# Side-chain swaps in a minibinder against an Acidianus PaREP1 family protein

A phenylalanine in a loop between helices marks this site on the target, a PaREP1 family protein from Acidianus. The sequence used may cover only one domain.

Target: MTSIDIPEGIYLELKKKSEISNKPIEDILTDIVLSTLNTEEEIRVLQSLSYEMEKRGDLLEEKGDLVSAGEAYWKSLSFILKAIGLRLGFEISTYQDYFSIIDYLSYKTGRNSLIVDFLNSEKLHGEFHPRPQDDNSFTIRRSHLKTLLTVLRQMITQTEITY

Starting minibinder, 83 residues: SLDELRRYYGSNPDALRRLRFRLWRYLMRRAAGDDDDDDDDDISDDIIRVAVEYMTPEQRQFARWFIRRHGLPLDDIEELLRR

In silico complex, binder last:
């Protein structure tokens, strides 16, 4: 965790954006910084952010805060899918967009397991599914999430050779 | 002219990225069944051609899959993507 001092006027504008969009200030800042990057830089940063959010999920799960852990894990998945989307020339904006990428990757690779892993992973995000989560259901969902992250990270590092 | 568009987008990555966003917004609206033909939705054939020319093979494959997956009657665009 890193901290900085910012002018109150800047904080108030971030707070306004946060309230209008219903997003935490951290997410507003992330979106702003990402918007300043070229596509290749953005892809690299998104991959790094995905890894950081997974680590945050691990710490929150260890503390027993499963709701916050689930949201961190979902954000980790969201970042890597956004990176893959950019590689495909596509910018995710809605939930359906996330599924469209998974659907395509399942088609491209013949791996229906991607769809199963995604459908379990999305249940870590409270906006998509009703609560509660208990320890057993969370562990199952997180296991699918971790499997999916591993596969997606491998896919984004693939090199294409053309003539 | 088409050559002027190629030169502009070939030297302007930010503009090219925004062009791809316009194309995807158009495709997504068609997939959602939006029949509204407002003037804001018009993309010229030359613009579409340039957008497709700067796509990688992987990007073209994804766009072609999307058109087929949603049954979109966009044969002219699908043909451009096939190249």
């Amino acid at each position: 965790m890193t901290s900085i001092d910012i002018p109150e006027g800047i904080y108030l504008e971030l707070k306004k954006k946060s309230e209008i969009s219903n997003k935490p200030i951290e997410d507003i800042l992330t979106d702003i910084v990402l918007s300043t990057l070229n596509t290749e830089e953005e892809i690299r940063v998104l991959q790094s952010l995905s890894y950081e959010m997974e680590k945050r999920g691990d710490l929150l799960e260890e503390k027993g805060d499963l709701v916050s852990a689930g949201e961190a894990y979902w954000k980790s998945l969201s970042f890597i899918l956004k990176a893959i989307g950019l590689r495909l020339g596509f910018e995710i904006s809605t939930y359906q967009d996330y599924f469209s990428i998974i659907d395509y990757l399942s088609y491209k690779t013949g791996r229906n397991s991607l769809i199963v892993d995604f459908l379990n992973s999305e249940k870590l995000h409270g906006e998509f599914h009703p609560r509660p989560q208990d320890d057993n259901s969370f562990t199952i969902r997180r296991s699918h999430l971790k499997t999916l992250l591993t596969v997606l990270r491998q896919m984004i590092t693939q090199t294409e050779i053309t003539y | 002219s088409l050559d002027e568009l190629r030169r502009y987008y070939g030297s302007n990555p930010d503009a090219l990225r925004r062009l791809r966003f316009r194309l995807w917004r158009y495709l997504m609206r068609r997939a959602a069944g939006d029949d509204d033909d407002d003037d804001d939705d018009d993309i010229s054939d030359d613009i579409i051609r340039v957008a497709v020319e700067y796509m990688t093979p992987e990007q073209r494959q994804f766009a072609r899959w999307f058109i087929r997956r949603h049954g979109l009657p966009l044969d002219d665009i699908e043909e451009l993507l096939r190249r």

That phenylalanine, the target's Phe90, lies between Gly89 and Glu91, near a helix carrying Asp97, Asp103 and Tyr104. The binder faced the site with its second and fourth helices, and every swap below refers to the binder. All structures and effects come from a prediction model rather than measurement, and real binding may differ.

## Round 1: W65M

Trp65, on the binder's fourth helix, lay against the target's Asp103, Tyr104 and Tyr107. Replacing it had a strongly negative predicted effect. Met65 reached the same residues, but a thin, flexible chain probably covered the tyrosines less well than a broad indole ring.

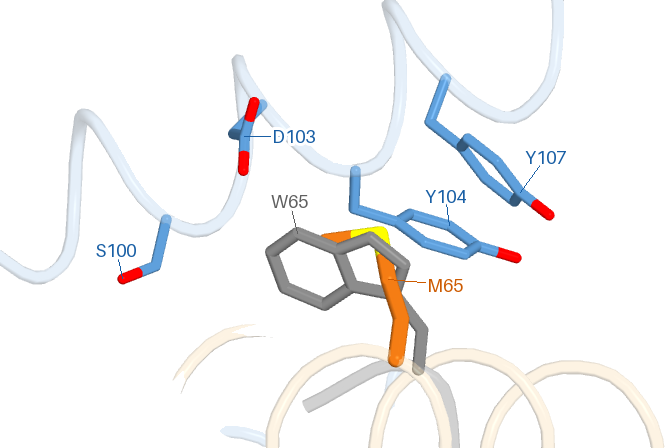
W65M beside Asp103, Tyr104 and Tyr107, with the old side chain gray, the new one orange and target residues blue. The close-ups each come from a single predicted structure, whose polar contacts are dashed; the description keeps to bonds found in a majority of the models.

## Round 2: F62N

Phe62, a turn earlier on that helix, nestled among the target's Leu88, Phe90 and Tyr104. The predicted effect was large and negative, and the model could not place the binder reliably. A small polar amide was presumably a poor match for these hydrophobic neighbours.

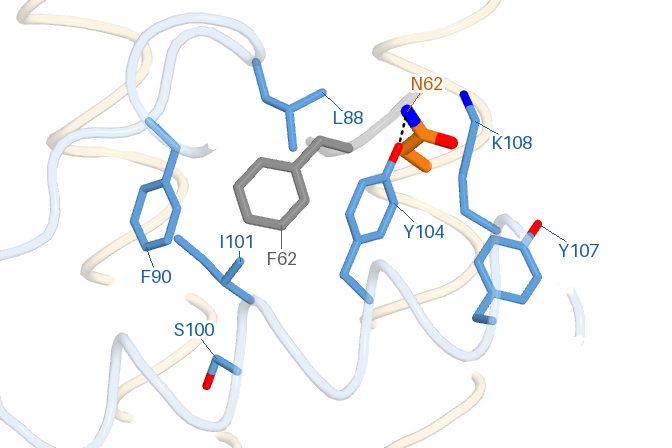
F62N with the target's Leu88, Phe90 and Tyr104.

## Round 3: W24V

On the binder's second helix, Trp24 touched the target's Phe90 and hydrogen-bonded to the backbone of Gly89. This swap was predicted to be sharply negative. Val24 still met Phe90, and the binder's Phe21 picked up the target's Leu86, but the hydrogen bond was gone. Losing both the indole NH and much of the bulk likely explained the drop.

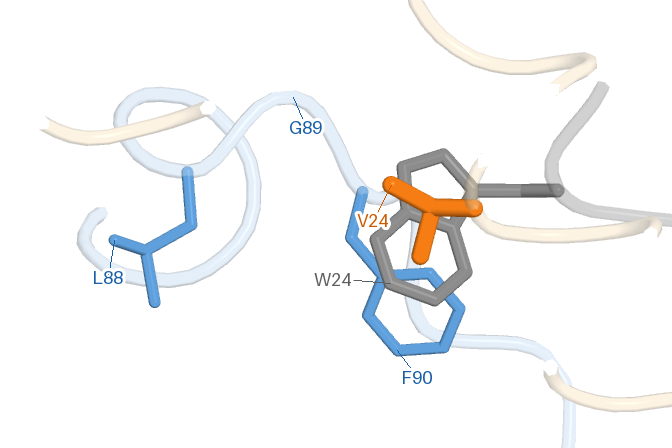
W24V at the target's Leu88, Gly89 and Phe90.

## Round 4: F62L

Leucine replaced the ring that sat among the target's Leu88, Phe90 and Tyr104. A heavily negative effect was predicted, with no dependable placement of the binder. Since leucine is also hydrophobic, the position seemed to need the size or flatness of a ring as well.

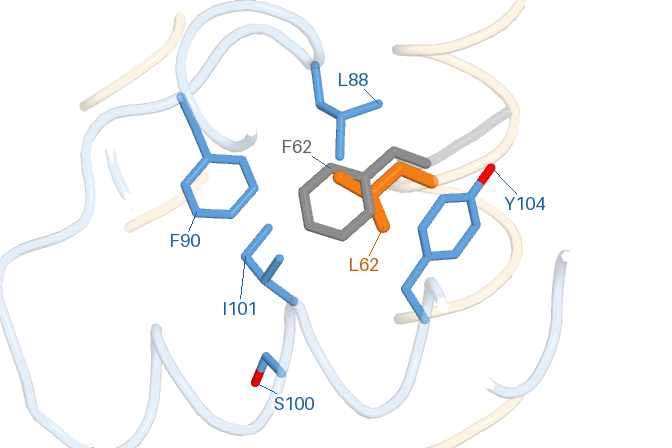
F62L amid the target's Leu88, Phe90, Ile101 and Tyr104.

## Round 5: W65N

Asparagine took the place of Trp65, which covered the target's Asp103, Tyr104 and Tyr107. The predicted effect came out strongly negative and the binding arrangement uncertain. As with methionine, the missing aromatic surface was the likely cause.

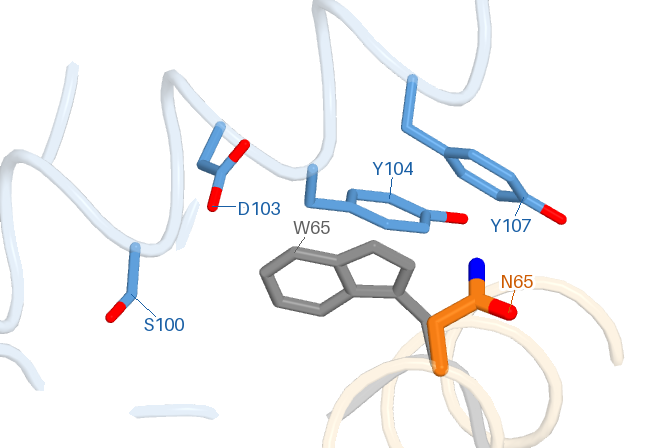
W65N, overlaid on the earlier design's pose, near the target's Asp103, Tyr104 and Tyr107.

## Round 6: W24F, P57E, Q59N, W65K

Both tryptophans changed, along with Pro57, which grazed the target's Thr162, and Gln59, which touched Leu88 and Gly89 and hydrogen-bonded to the Arg87 backbone. Together the swaps had a large negative predicted effect. No trustworthy complex emerged, so blame could not be assigned, although each tryptophan had already proved sensitive.

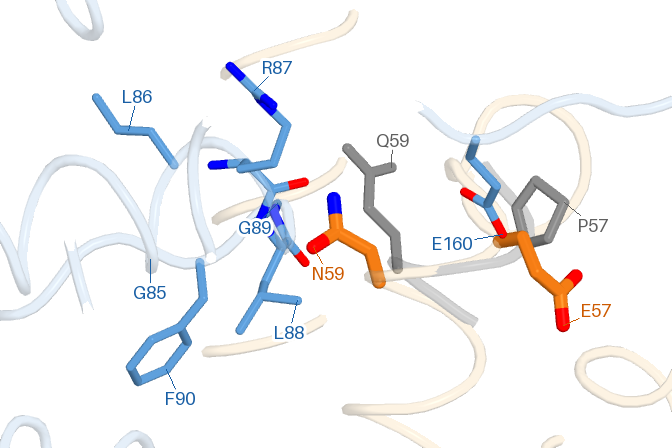
Q59N and P57E, overlaid on the earlier design's pose, with the target's Arg87, Leu88, Gly89 and Glu160.

## Round 7: E58D

Glu58, on the binder's fourth helix, rested on the target's Leu88 and formed a salt bridge with Lys108. Shortening it had an essentially neutral predicted effect, and the starting design remained the running best. Asp58 kept the salt bridge but let go of Leu88, suggesting that this contact mattered little.

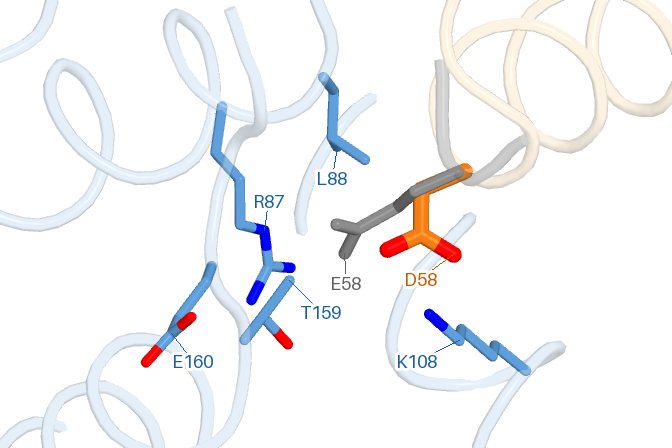
E58D near the target's Leu88 and Lys108.

## Round 8: W24V, M28Y, W65Y, R69Y

Besides the tryptophans, this round altered Met28, which touched the target's Phe90, and Arg69, which paired with Asp103. The prediction was for a strongly negative effect. Tyr28 added hydrogen bonds to the target's Asp97 and Ser100, and the binder's Phe21 gained contacts around the loop. However, Val24 lacked the bond to Gly89, and neither Tyr65 nor Tyr69 held Asp103. W24V, costly alone, may have been enough to explain the result.

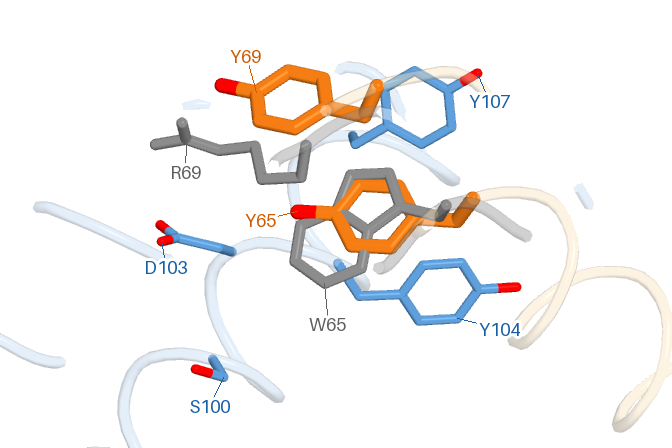
W65Y and R69Y facing the target's Asp103, Tyr104 and Tyr107.

## Round 9: R17F, E58F, Q61F, F62L

Arg17, on the binder's second helix, formed salt bridges with the target's Glu42 and Glu91, while Gln61 leaned on Tyr104. They changed along with Glu58, the partner of Lys108, and Phe62 in its hydrophobic niche. The predicted effect was severely negative, leaving no credible docked structure. F62L had done the same alone, so little could be learned about the new phenylalanines.

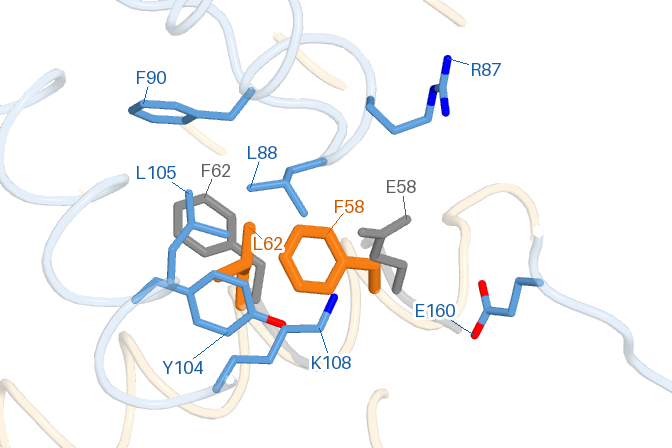
F62L and E58F, overlaid on the earlier design's pose, with the target's Leu88, Phe90, Tyr104 and Lys108.

## Round 10: F62M

Methionine was next to replace Phe62 among the target's Leu88, Phe90 and Tyr104. Its predicted effect was deeply negative. Met62 kept those neighbours, the binder's Glu58 gained a hydrogen bond to the target's Tyr104, and Met28 reached Asp97, but Trp24 lost its bond to Gly89. A flexible chain perhaps failed to hold the helices in position as the ring had.

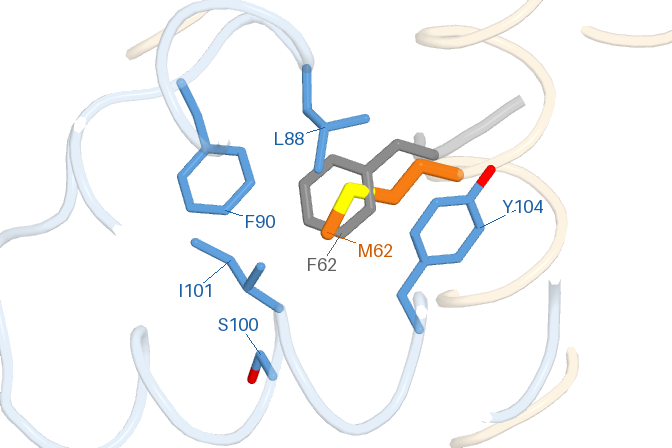
F62M surrounded by the target's Leu88, Phe90 and Tyr104.

## Round 11: E58V, Q61V, F62Y, R69Y

These swaps all fell on the fourth helix, where Glu58 and Arg69 paired with the target's Lys108 and Asp103, and Gln61 and Phe62 both touched Tyr104. The predicted effect was negative, though milder than the earlier losses. Tyr62 preserved the ring's contacts and hydrogen-bonded to the target's Ser100, while Val61 stayed on Tyr104. Val58 met the target's last residues, Ile161 to Tyr163, and Tyr69 offered Asp103 a hydrogen bond in place of a salt bridge. Keeping a ring at 62 may have limited the damage, but no swap was isolated.

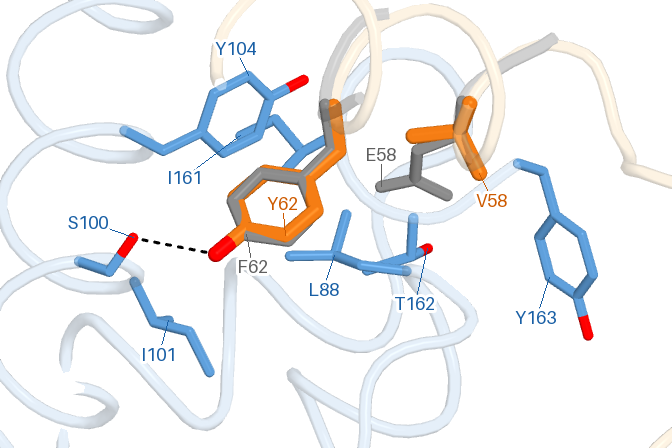
F62Y and E58V with the target's Leu88, Ser100, Tyr104 and Ile161 to Tyr163.

## Round 12: R20K, P57I, Q59M, F62L

Arg20 and Pro57 only brushed the target's Gly89 and Thr162, respectively, whereas Gln59 bonded to the Arg87 backbone and Phe62 sat against Leu88, Phe90 and Tyr104. A large negative effect was predicted, and the binder's position was unresolved. F62L again offered a sufficient explanation.

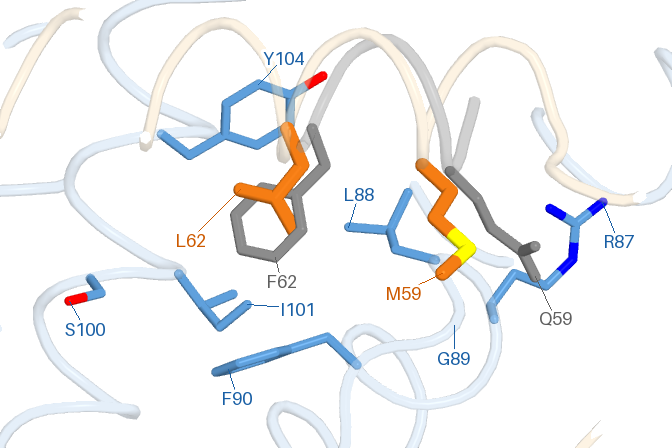
F62L and Q59M beside the target's Arg87, Leu88, Phe90 and Tyr104.

## Round 13: M28K

Met28, a turn beyond Trp24, touched only the target's Phe90. The predicted effect was positive, and this design became the running best. Lys28 kept Phe90 while adding a salt bridge to Asp97 and a hydrogen bond to the Glu91 backbone. The binder's Phe21 settled against the target's Phe90 and Glu91, although Arg17 lost its pairing with Glu91. Lysine probably suited this spot because its hydrocarbon stem could lie on the ring while its charged tip reached the acid.

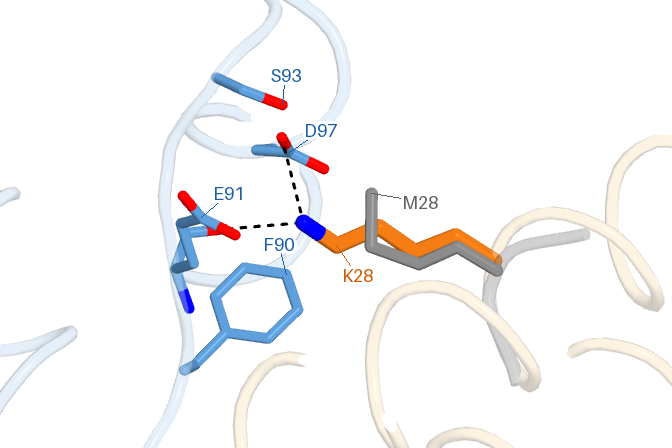
M28K with the target's Phe90, Glu91 and Asp97.

## Round 14: W24F, R25Y, K28H, Q59M

In the new running best, Arg25 and Lys28 formed salt bridges with the target's Glu91 and Asp97, while Trp24 and Gln59 bonded to the backbone at Gly89 and Arg87. Changing them together was predicted to have a strongly negative effect. Phe24 and Met59 stayed in contact, but their side chains could not make those bonds. Tyr25 found no stable partner, and His28 held Asp97 by a hydrogen bond instead of a salt bridge. The binder's Glu58 and Gln61 also released the target's Lys108 and Tyr104. The accumulated loss of polar anchors was the likely cause.

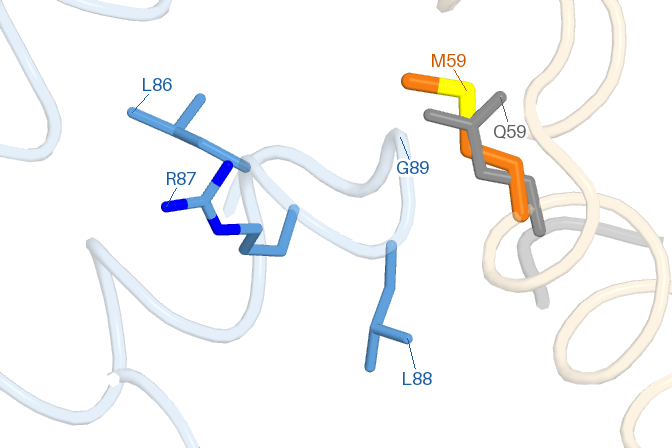
Q59M next to the target's Arg87, Leu88 and Gly89.

## Round 15: F21R, I47E, E58A, R64L

In the M28K design, Phe21 lay against the target's Phe90 and Glu91, and Glu58 touched Leu88 and paired with Lys108. Ile47, on the third helix, and Arg64, on the fourth, had no lasting target contact. The combination had a positive predicted effect and became the running best.

Arg21 formed a salt bridge with the target's Glu91. Ala58 gave up Lys108 but fitted against Thr162 and Tyr163, with a backbone-to-backbone hydrogen bond to the latter. Glu47 and Leu64 stayed clear of the target. Elsewhere, the binder's Arg17 regained Glu91 while losing a hydrogen bond to Thr39, Arg20 met Gly89, Phe62 reached Ile101, and Gln61 left Tyr104. Added positive charge near Glu91 and room for the target's tail were plausible reasons, though no single swap could be credited.

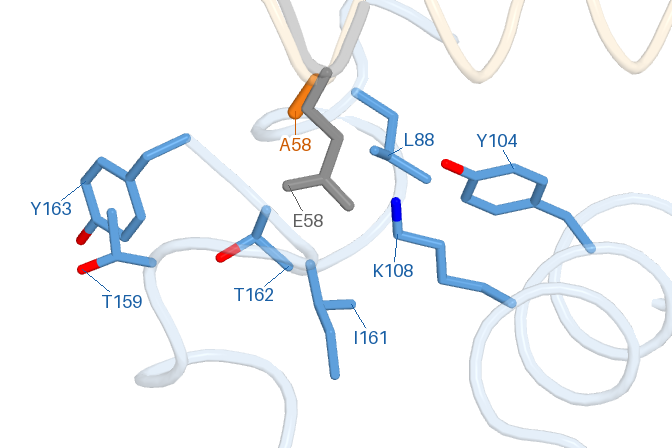
E58A with the target's Leu88, Lys108, Thr162 and Tyr163.

## The final design

The best design came from round 15 and carried F21R, M28K, I47E, E58A and R64L. Its predicted gain over the start was large, and its interface was modelled with confidence.

Final sequence: SLDELRRYYGSNPDALRRLRRRLWRYLKRRAAGDDDDDDDDDISDDEIRVAVEYMTPAQRQFALWFIRRHGLPLDDIEELLRR

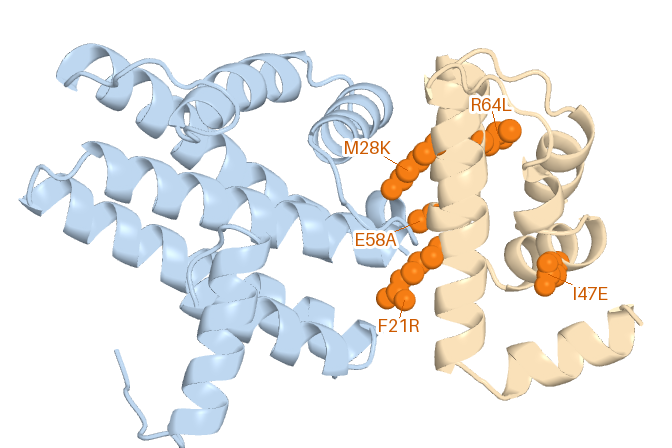
The final complex, with the target pale blue, the binder pale orange and side chains that differ from the start as orange spheres.

## What the target wants

The predictions favor an aromatic core on the binder: Trp24 against the target's Phe90 and bonded to the Gly89 backbone, Phe62 among Leu88, Phe90, Ile101 and Tyr104, and Trp65 across Tyr104 and Tyr107.

Around that core, they favor positive charges facing the target's acids. The evidence was clearest for Lys28 at Asp97. Arg17 at Glu42 and Glu91, Arg21 at Glu91 and Arg69 at Asp103 fitted the pattern, but were changed only in groups, as was Gln59, whose amide held the Arg87 backbone. Position 58 appeared more tolerant, accepting aspartate or, alongside other swaps, alanine against the target's tail.

The predictions argue most strongly against replacing the core rings with aliphatic or small polar side chains, even ones that reach the same target residues. Giving up hydrogen bonds to the target's backbone at Arg87 and Gly89 also looked risky.